The surface this binder covers is mostly helical, with an adjoining loop, and offers aromatic rings and leucines among polar and charged side chains. It belongs to a DUF4364 family protein from Eubacteriales, and the binder is a nanobody. All structures and outcomes here come from computational prediction, so real binding may differ.

Target sequence: MAEPFTIYKLTILNMLDKVDFPLTNTQISDFFLEQEYTDYFRVQQVLNDLADSGLIRTESTHSNTQYYITAAGRETLGFFRDKLTDAIEHDTIAYFEKNKMALRTVNSIIADYYKTPNQDYAVRCQFRVHDTNLIDLTLTVKNKEQAEAICNNWKKQNEDVYAYLMDILMQ

Starting nanobody: DVQLQESGGGLVQAGGSLRLSCAASGSLSSFDANGWWRQAPGKEREFVARINKDGIIKLADSVKGRFTISIDSAENTLALQMNRLKPEDTAVYYCFALNPNAYWGQGTQVTVSS

This is the structural model for those sequences.
């Protein structure tokens, strides 16, 4: 019943989250029409539902309506991101590149750890730029103190590690 | 259509506790996530806490260690236990549910005096 609408909602939220400026109705609608995901009227229904539920907000001019993602919209997108296929993600990026719309730069420095079945700790360290992992590494350590130290040091050392790895591996 | 109604707001002195409840017209367990957001005057609505249908909990950093979220399946209510309240916690608190449609309650005022 709502599964196509669910994917369309998330797709629109994803579009709005990839840029740091508002999108117009035409920019959003043309993406869906170009990709043949759905028709113009269905897109308008989805936009209205997103606005009514507070996941986006709108600003109207005499010539067009501009759409912004809200904090609730970003949280919803993050929660359900795994429902977006790689194809939709690639189509979205390609559309923005084709239309010369600058993608916002997102730097995410992420480190966390978990206990493995073997009773040691896996520490995952990520440095992401615009949803692309420049580094994604996992280290196995024996105790929690080591895992915490790596996580804390990753927050400080990520750029130096990246530079070092590029230096030695690209030679 | 799902209707959400908050209760339990009020005035409390800093360091005190309040328990918010949210009653739903439909089963809370049918949603992918249930949670709480808040809005202070002049600010955008901000995330406080959520609990997924799998039982996985996320709390905003500003409330970790002080707030606890839970669902009472028998009473079909979502609860937010708020301890060690600070004046910065003063806001209208909204019950929130996702399936991925988003549903909001009308809000309940929480005021924490210094």
């Amino acid at each position: 019943m709502a599964e196509p609408f669910t994917i369309y909602k998330l797709t629109i939220l994803n579009m709005l989250d990839k840029v740091d400026f508002p999108l117009t109705n035409t920019q959003i609608s043309d993406f869906f029409l170009e990709q043949e995901y759905t028709d113009y009227f269905r897109v308008q229904q989805v936009l209205n539902d997103l606005a009514d539920s507070g996941l986006i907000r709108t600003e109207s001019t005499h010539s067009n309506t501009q759409y912004y993602i809200t904090a609730a919209g970003r949280e919803t997108l993050g929660f359900f991101r795994d429902k977006l296929t790689d194809a939709i993600e690639h189509d979205t990026i390609a559309y923005f590149e084709k239309n010369k719309m600058a993608l916002r730069t997102v730097n995410s420095i992420i480190a966390d750890y978990y206990k493995t079945p073997n009773q040691d700790y896996a520490v995952r360290c990520q440095f992401r730029v615009h949803d692309t992992n420049l580094i994604d590494l996992t280290l196995t350590v024996k105790n929690k103190e080591q895992a915490e130290a790596i996580c804390n040091n990753w927050k400080k050392q990520n750029e130096d590690v990246y530079a070092y790895l590029m230096d030695i591996l690209m030679q | 259509d799902v209707q959400l109604q908050e209760s339990g707001g009020g005035l409390v002195q800093a360091g005190g506790s309040l328990r918010l409840s949210c009653a739903a017209s439909g089963s809370l367990s049918s949603f992918d996530a249930n949670g709480w957001w808040r809005q202070a005057p002049g600010k955008e609505r901000e995330f406080v806490a959520r609990i997924n249908k799998d039982g996985i909990i996320k709390l905003a950093d500003s409330v970790k260690g002080r707030f606890t979220i839970s669902i009472d399946s028998a009473e079909n209510t979502l609860a937010l236990q708020m301890n060690r309240l600070k004046p910065e916690d003063t806001a209208v608190y909204y019950c929130f549910a996702l399936n991925p449609n988003a549903y909001w309650g009308q809000g309940t005022q929480v005021t924490v005096s210094s």

Residues are numbered sequentially along each chain, not by an antibody scheme. The target site comprises T6, K9, L10, S53, A71, A72, E75, T76, F79 and F80 in helices, with G54 and L55 in the loop.

## Round 1: N52M

The binder's N52, in CDR2, rests against target F79. Is the N52M variant predicted to bind less well than the starting design?

Yes, less well. No reliable pose emerges. Methionine can suit an aromatic neighbor, but it may be too long for this spot.

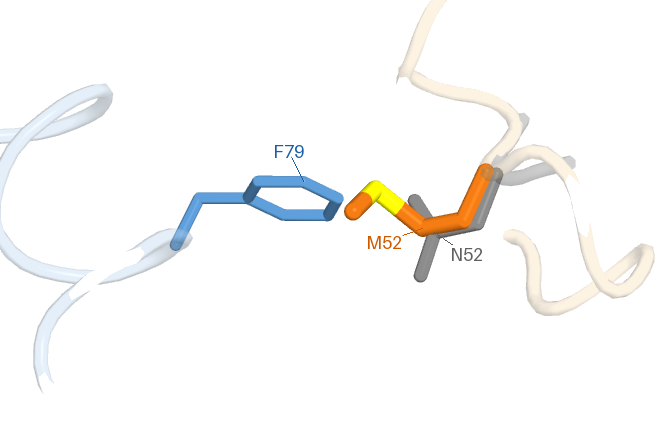
N52M overlaid on the earlier pose beside target F79, with the old side chain gray, the new one orange and target residues blue. These views use one predicted model apiece and draw its polar contacts as dashes; the discussion ignores those that don't recur across predictions.

## Round 2: L98T/A102I

In the binder's CDR3, L98 lies against target T76 and F80, and A102 against target L55. What is L98T/A102I likely to do to binding?

It is likely to diminish it, and the pose becomes uncertain. Threonine offers less nonpolar surface and isoleucine needs more room, so either could be responsible.

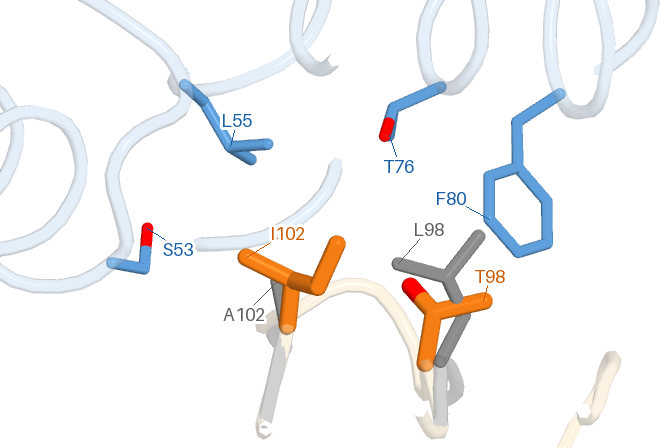
L98T/A102I overlaid on the earlier pose, with target S53, L55, T76 and F80.

## Round 3: D32F

The binder's D32, in CDR1, touches target F80. After D32F, does predicted binding go down?

Yes, it goes down, with no dependable placement of the binder. Pairing aromatic rings is often favorable, but this position may rely on something specific to aspartate, such as shaping the loop.

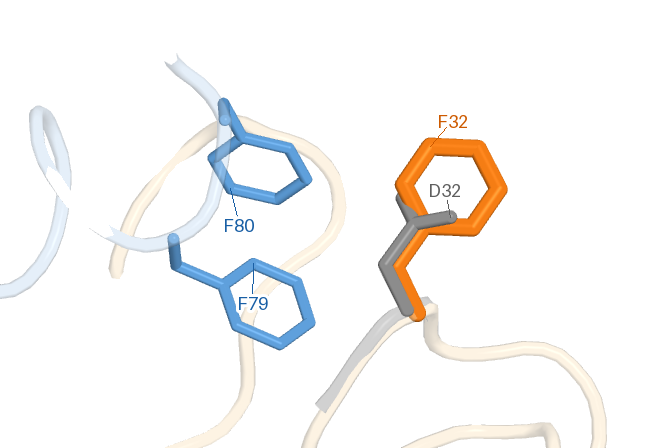
D32F overlaid on the earlier pose, near target F79 and F80.

## Round 4: A33Y

The binder's A33, also in CDR1, meets target F79. Is predicted binding better after A33Y, or not?

Better, yes. Y33 keeps the F79 contact, leans against target E75 and hydrogen-bonds to it, although binder K58 loses its salt bridge to E75. Tyrosine probably suits a spot where a ring and a carboxylate lie together. A33Y is carried forward.

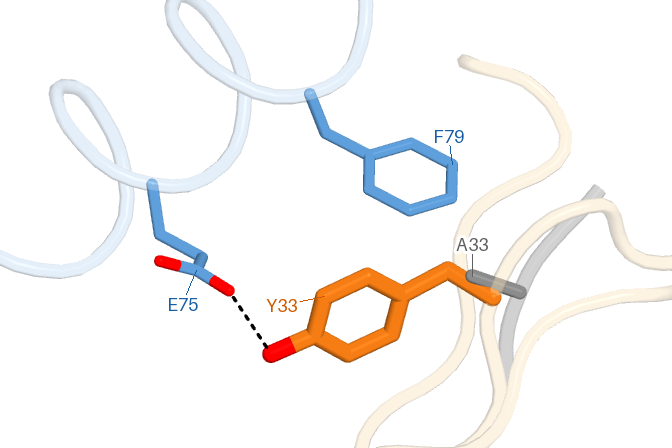
A33Y with target E75 and F79.

## Round 5: R50Y/L98E

The binder's R50, in CDR2, forms a salt bridge with target E75 and contacts F79, while its L98 touches target T76 and F80. True or false: relative to the best design so far, R50Y/L98E is expected to favor binding.

False; it is expected to disfavor binding strongly, and no trustworthy pose results. Losing the salt bridge and putting a negative charge beside F80 are both plausible costs.

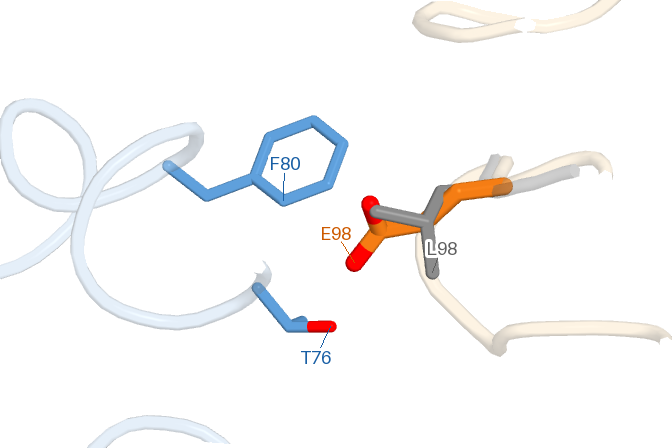
L98E overlaid on the earlier pose, with target T76 and F80.

## Round 6: D32T/Y33H

Binder D32 contacts target F80, and binder Y33 lies against target F79 and E75, hydrogen-bonding to the latter. Is the D32T/Y33H variant predicted to bind less well than the best design so far?

Yes, much less well, and its position on the target is unresolved. Histidine may fall short of E75, but the loss of aspartate could matter too.

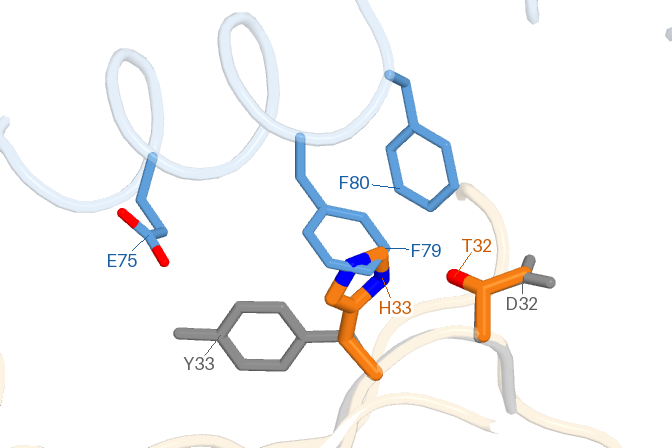
D32T/Y33H overlaid on the earlier pose, with target E75, F79 and F80.

## Round 7: A102G

The methyl group of binder A102 sits against target L55. What is A102G likely to do to binding?

It is likely to diminish it greatly. There is no reliable pose to inspect. Glycine removes the methyl and loosens the backbone, which CDR3 seems not to tolerate with its present sequence.

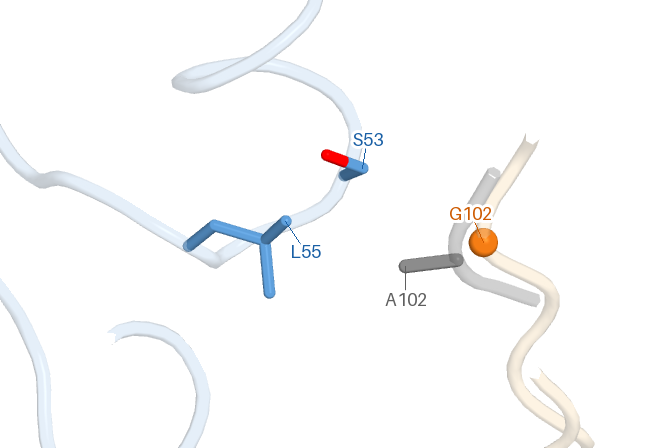
A102G overlaid on the earlier pose, near target S53 and L55.

## Round 8: D32L/P100G

Binder D32 touches target F80, and binder P100, in CDR3, touches target T6 and F80. After D32L/P100G, does predicted binding fall?

Yes, sharply, and the pose is doubtful. Glycine gives up proline's nonpolar surface and rigidity, a possible cause that cannot be separated from the change at position 32.

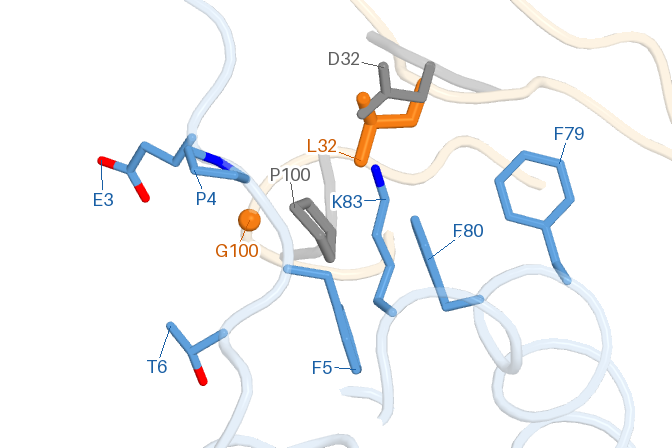
D32L/P100G with target E3, P4, F5, T6, F79, F80 and K83.

## Round 9: L98N/A102G

Binder L98 rests on target T76 and F80, and binder A102 on target L55. Is predicted binding better after L98N/A102G, or not?

Better, yes. N98 trades leucine's packing for a hydrogen bond to T76, G102 just grazes target S53, and binder Y33 stops packing against E75. Since A102G alone fares badly, L98N makes the difference here, perhaps by anchoring a more flexible loop. Whether it would help without the glycine is untested. Both replacements are kept.

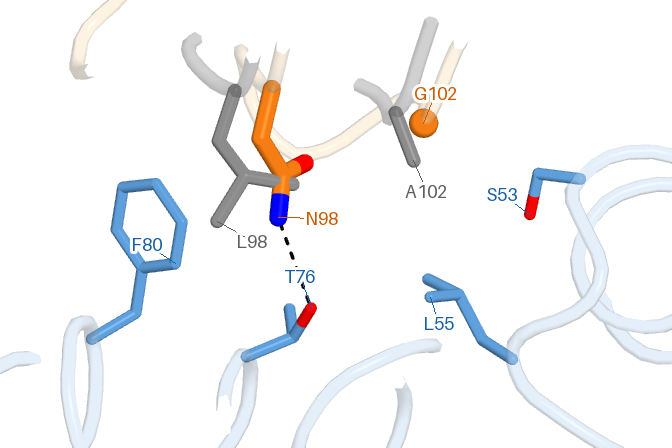
L98N/A102G with target S53, L55, T76 and F80.

## Round 10: D32E/R50A

Binder D32 meets target F80, while binder R50 lies along target F79 and E75 and pairs with the glutamate's charge. True or false: relative to the best design so far, D32E/R50A is expected to favor binding.

False; predicted binding is far worse, with no convincing pose. Alanine can supply neither arginine's charge nor its reach, although lengthening the acid at position 32 may also hurt.

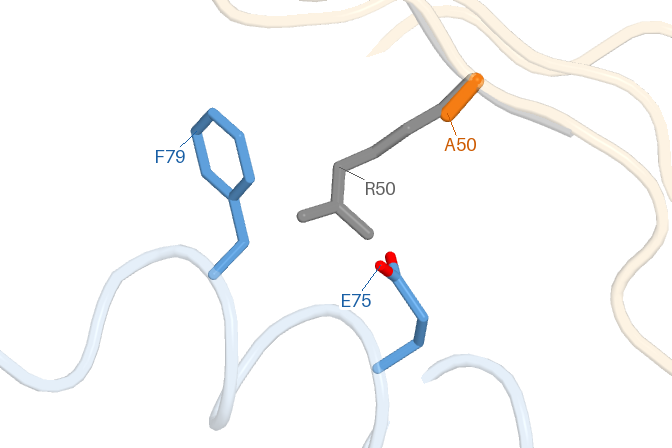
R50A overlaid on the earlier pose, with target E75 and F79.

## Round 11: F96V/P100R

Binder F96, in CDR3, only brushes target L55 and T76, and binder P100 contacts target T6 and F80. Is the F96V/P100R variant predicted to bind less well than the best design so far?

Yes, much less well, and it cannot be placed with confidence. Arginine would bring positive charge near target K9, while valine might weaken the support under CDR3.

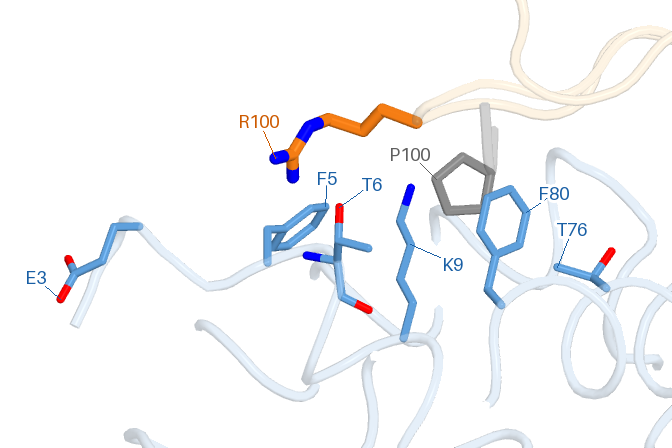
P100R overlaid on the earlier pose, with target E3, F5, T6, K9, T76 and F80.

## Round 12: Y33F/N98D

Binder Y33 hydrogen-bonds to target E75 and touches F79, and binder N98 hydrogen-bonds to target T76. What is Y33F/N98D likely to do to binding?

It is likely to diminish it greatly, leaving the pose uncertain. Shapes hardly change, which points to chemistry: phenylalanine lacks the hydroxyl, and aspartate replaces a hydrogen-bond donor with a charge. Their separate effects are unknown.

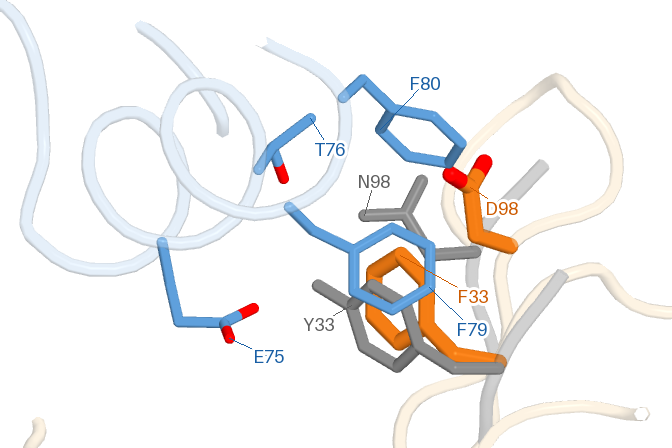
Y33F/N98D overlaid on the earlier pose, with target E75, T76, F79 and F80.

## Round 13: N52S/P100L

Binder N52 lies against target F79, and binder P100 against target T6 and F80. After N52S/P100L, does predicted binding go down?

No, it rises greatly instead. S52 still touches F79. L100 retains T6 and F80, reaches target L10 and T76, and hydrogen-bonds through its backbone to target K9. Binder G102 gains a backbone hydrogen bond to target S53, though Y33 no longer bonds to E75.

Leucine probably fills this patch better, and unlike proline it has a backbone NH. Neither replacement is tested alone, so the credit stays with the pair, and both are carried forward.

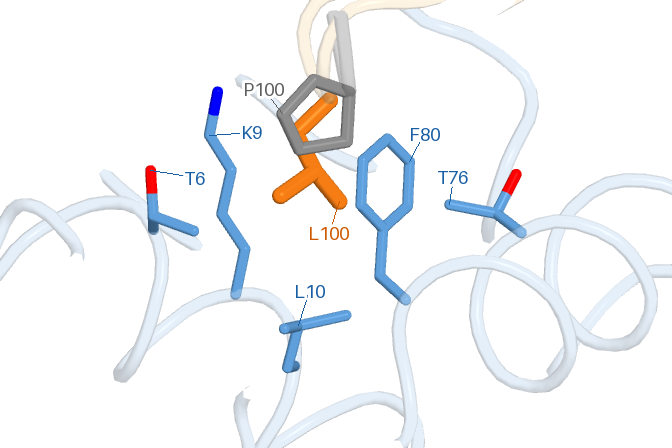
P100L with target T6, K9, L10, T76 and F80.

## Round 14: Y33D

Binder Y33 now rests on target F79. Is predicted binding better after Y33D, or not?

It is far worse, and no reliable pose remains. Aspartate removes the ring and puts negative charge near target E75, probably causing repulsion as well as lost packing.

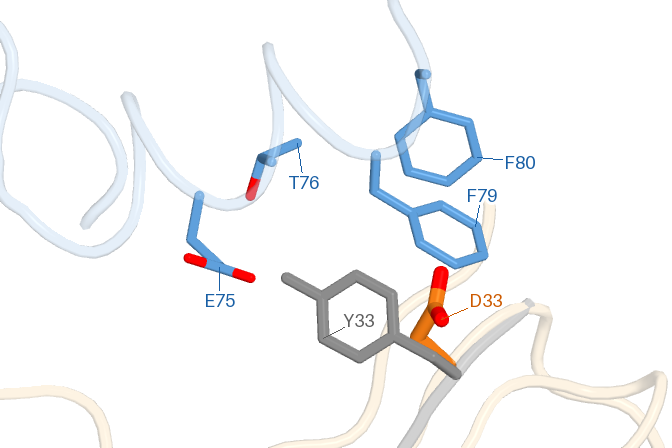
Y33D overlaid on the earlier pose, with target E75, T76, F79 and F80.

## Round 15: R50Y

Binder R50 makes its salt bridge to target E75 and touches F79. True or false: relative to the best design so far, R50Y is expected to favor binding.

False; it is expected to disfavor binding. Y50 keeps the F79 contact and binder D32 gains one, but the salt bridge disappears. This lone replacement suggests that an aromatic ring cannot make up for the charge pair.

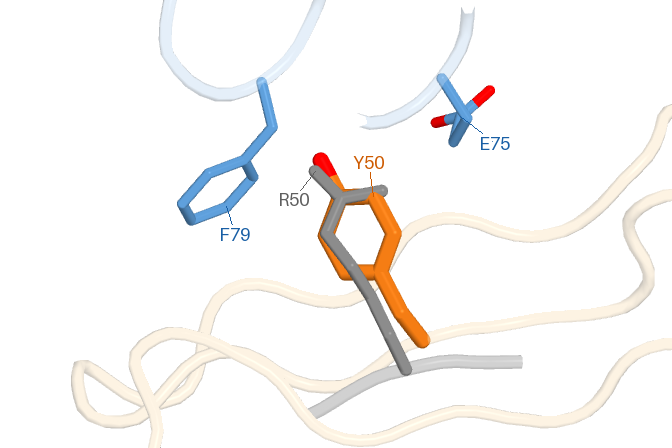
R50Y with target E75 and F79.

## Round 16: R50F/L100F

Binder R50 engages target E75 and F79. Binder L100 nestles among target T6, L10, T76 and F80, its backbone bonded to K9. Is the R50F/L100F variant predicted to bind less well than the best design so far?

Yes, much less well. F50 touches F79 but cannot form the salt bridge. F100 keeps the backbone bond and adds packing against K9 but loses T76, which now hydrogen-bonds to binder Y33. The missing charge probably hurts, and the ring at position 100 may fit less well than leucine.

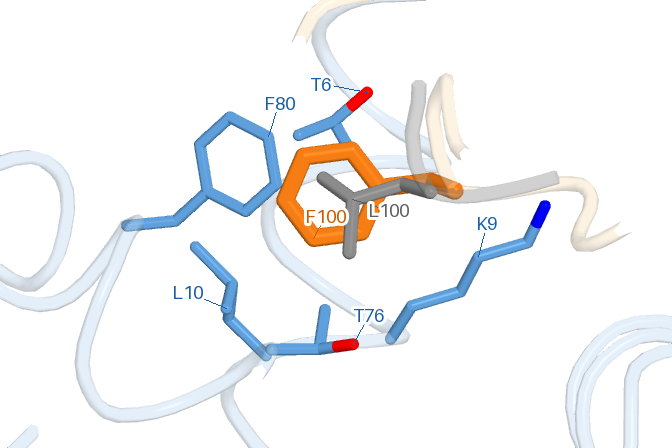
L100F with target T6, K9, L10, T76 and F80.

## Round 17: Y33V/R50F

Binder Y33 and R50 both contact target F79, and R50 also pairs with target E75. What is Y33V/R50F likely to do to binding?

It is likely to diminish it. V33 and F50 both touch F79, and binder F96 settles against target L55, but the salt bridge from position 50 is gone. That loss could explain the result, so valine's own effect is unclear.

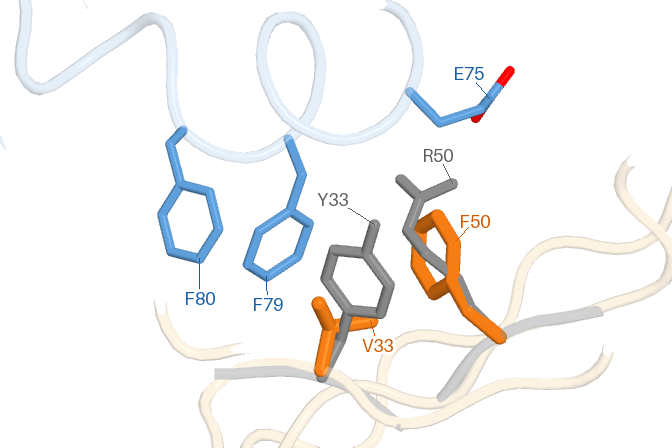
Y33V/R50F with the old binder overlaid on the new pose, near target E75, F79 and F80.

## What the target wants

The best design overall comes from round 13 and carries A33Y/N52S/L98N/P100L/A102G. It is predicted to bind far better than the start, with a confidently modelled interface.

Final nanobody: DVQLQESGGGLVQAGGSLRLSCAASGSLSSFDYNGWWRQAPGKEREFVARISKDGIIKLADSVKGRFTISIDSAENTLALQMNRLKPEDTAVYYCFANNLNGYWGQGTQVTVSS

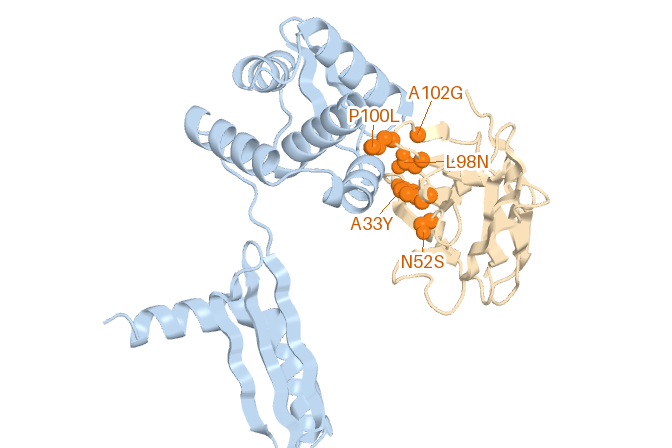
The whole final complex, with the target pale blue, the binder pale orange and side chains that differ from the start as orange spheres.

The predictions favor positive charge facing target E75. Binder R50 and K58 both form salt bridges to it in the final design, and every variant lacking R50 fares worse. Around target F79 and F80, they favor tyrosine at binder position 33, a small polar residue at 52 and the original aspartate at 32, although the contacts do not explain that last preference.

In CDR3, they favor leucine at 100 for the patch formed by target T6, L10, T76 and F80, a neutral asparagine at 98 to bond with T76, and glycine at 102 only in company with that asparagine. Binder N101 bonds to target K9. The nanobody's framework contributes too, with W37 against target A71, A72 and E75, F47 against E75, and W104 against A72 and bonded to the S53 backbone, though none of these residues is varied.

The predictions argue against acid at binder position 33, methionine at 52 and phenylalanine at 32. Acids at 98, and glycine, arginine or phenylalanine at 100, also look unfavorable, but that evidence comes only from paired replacements.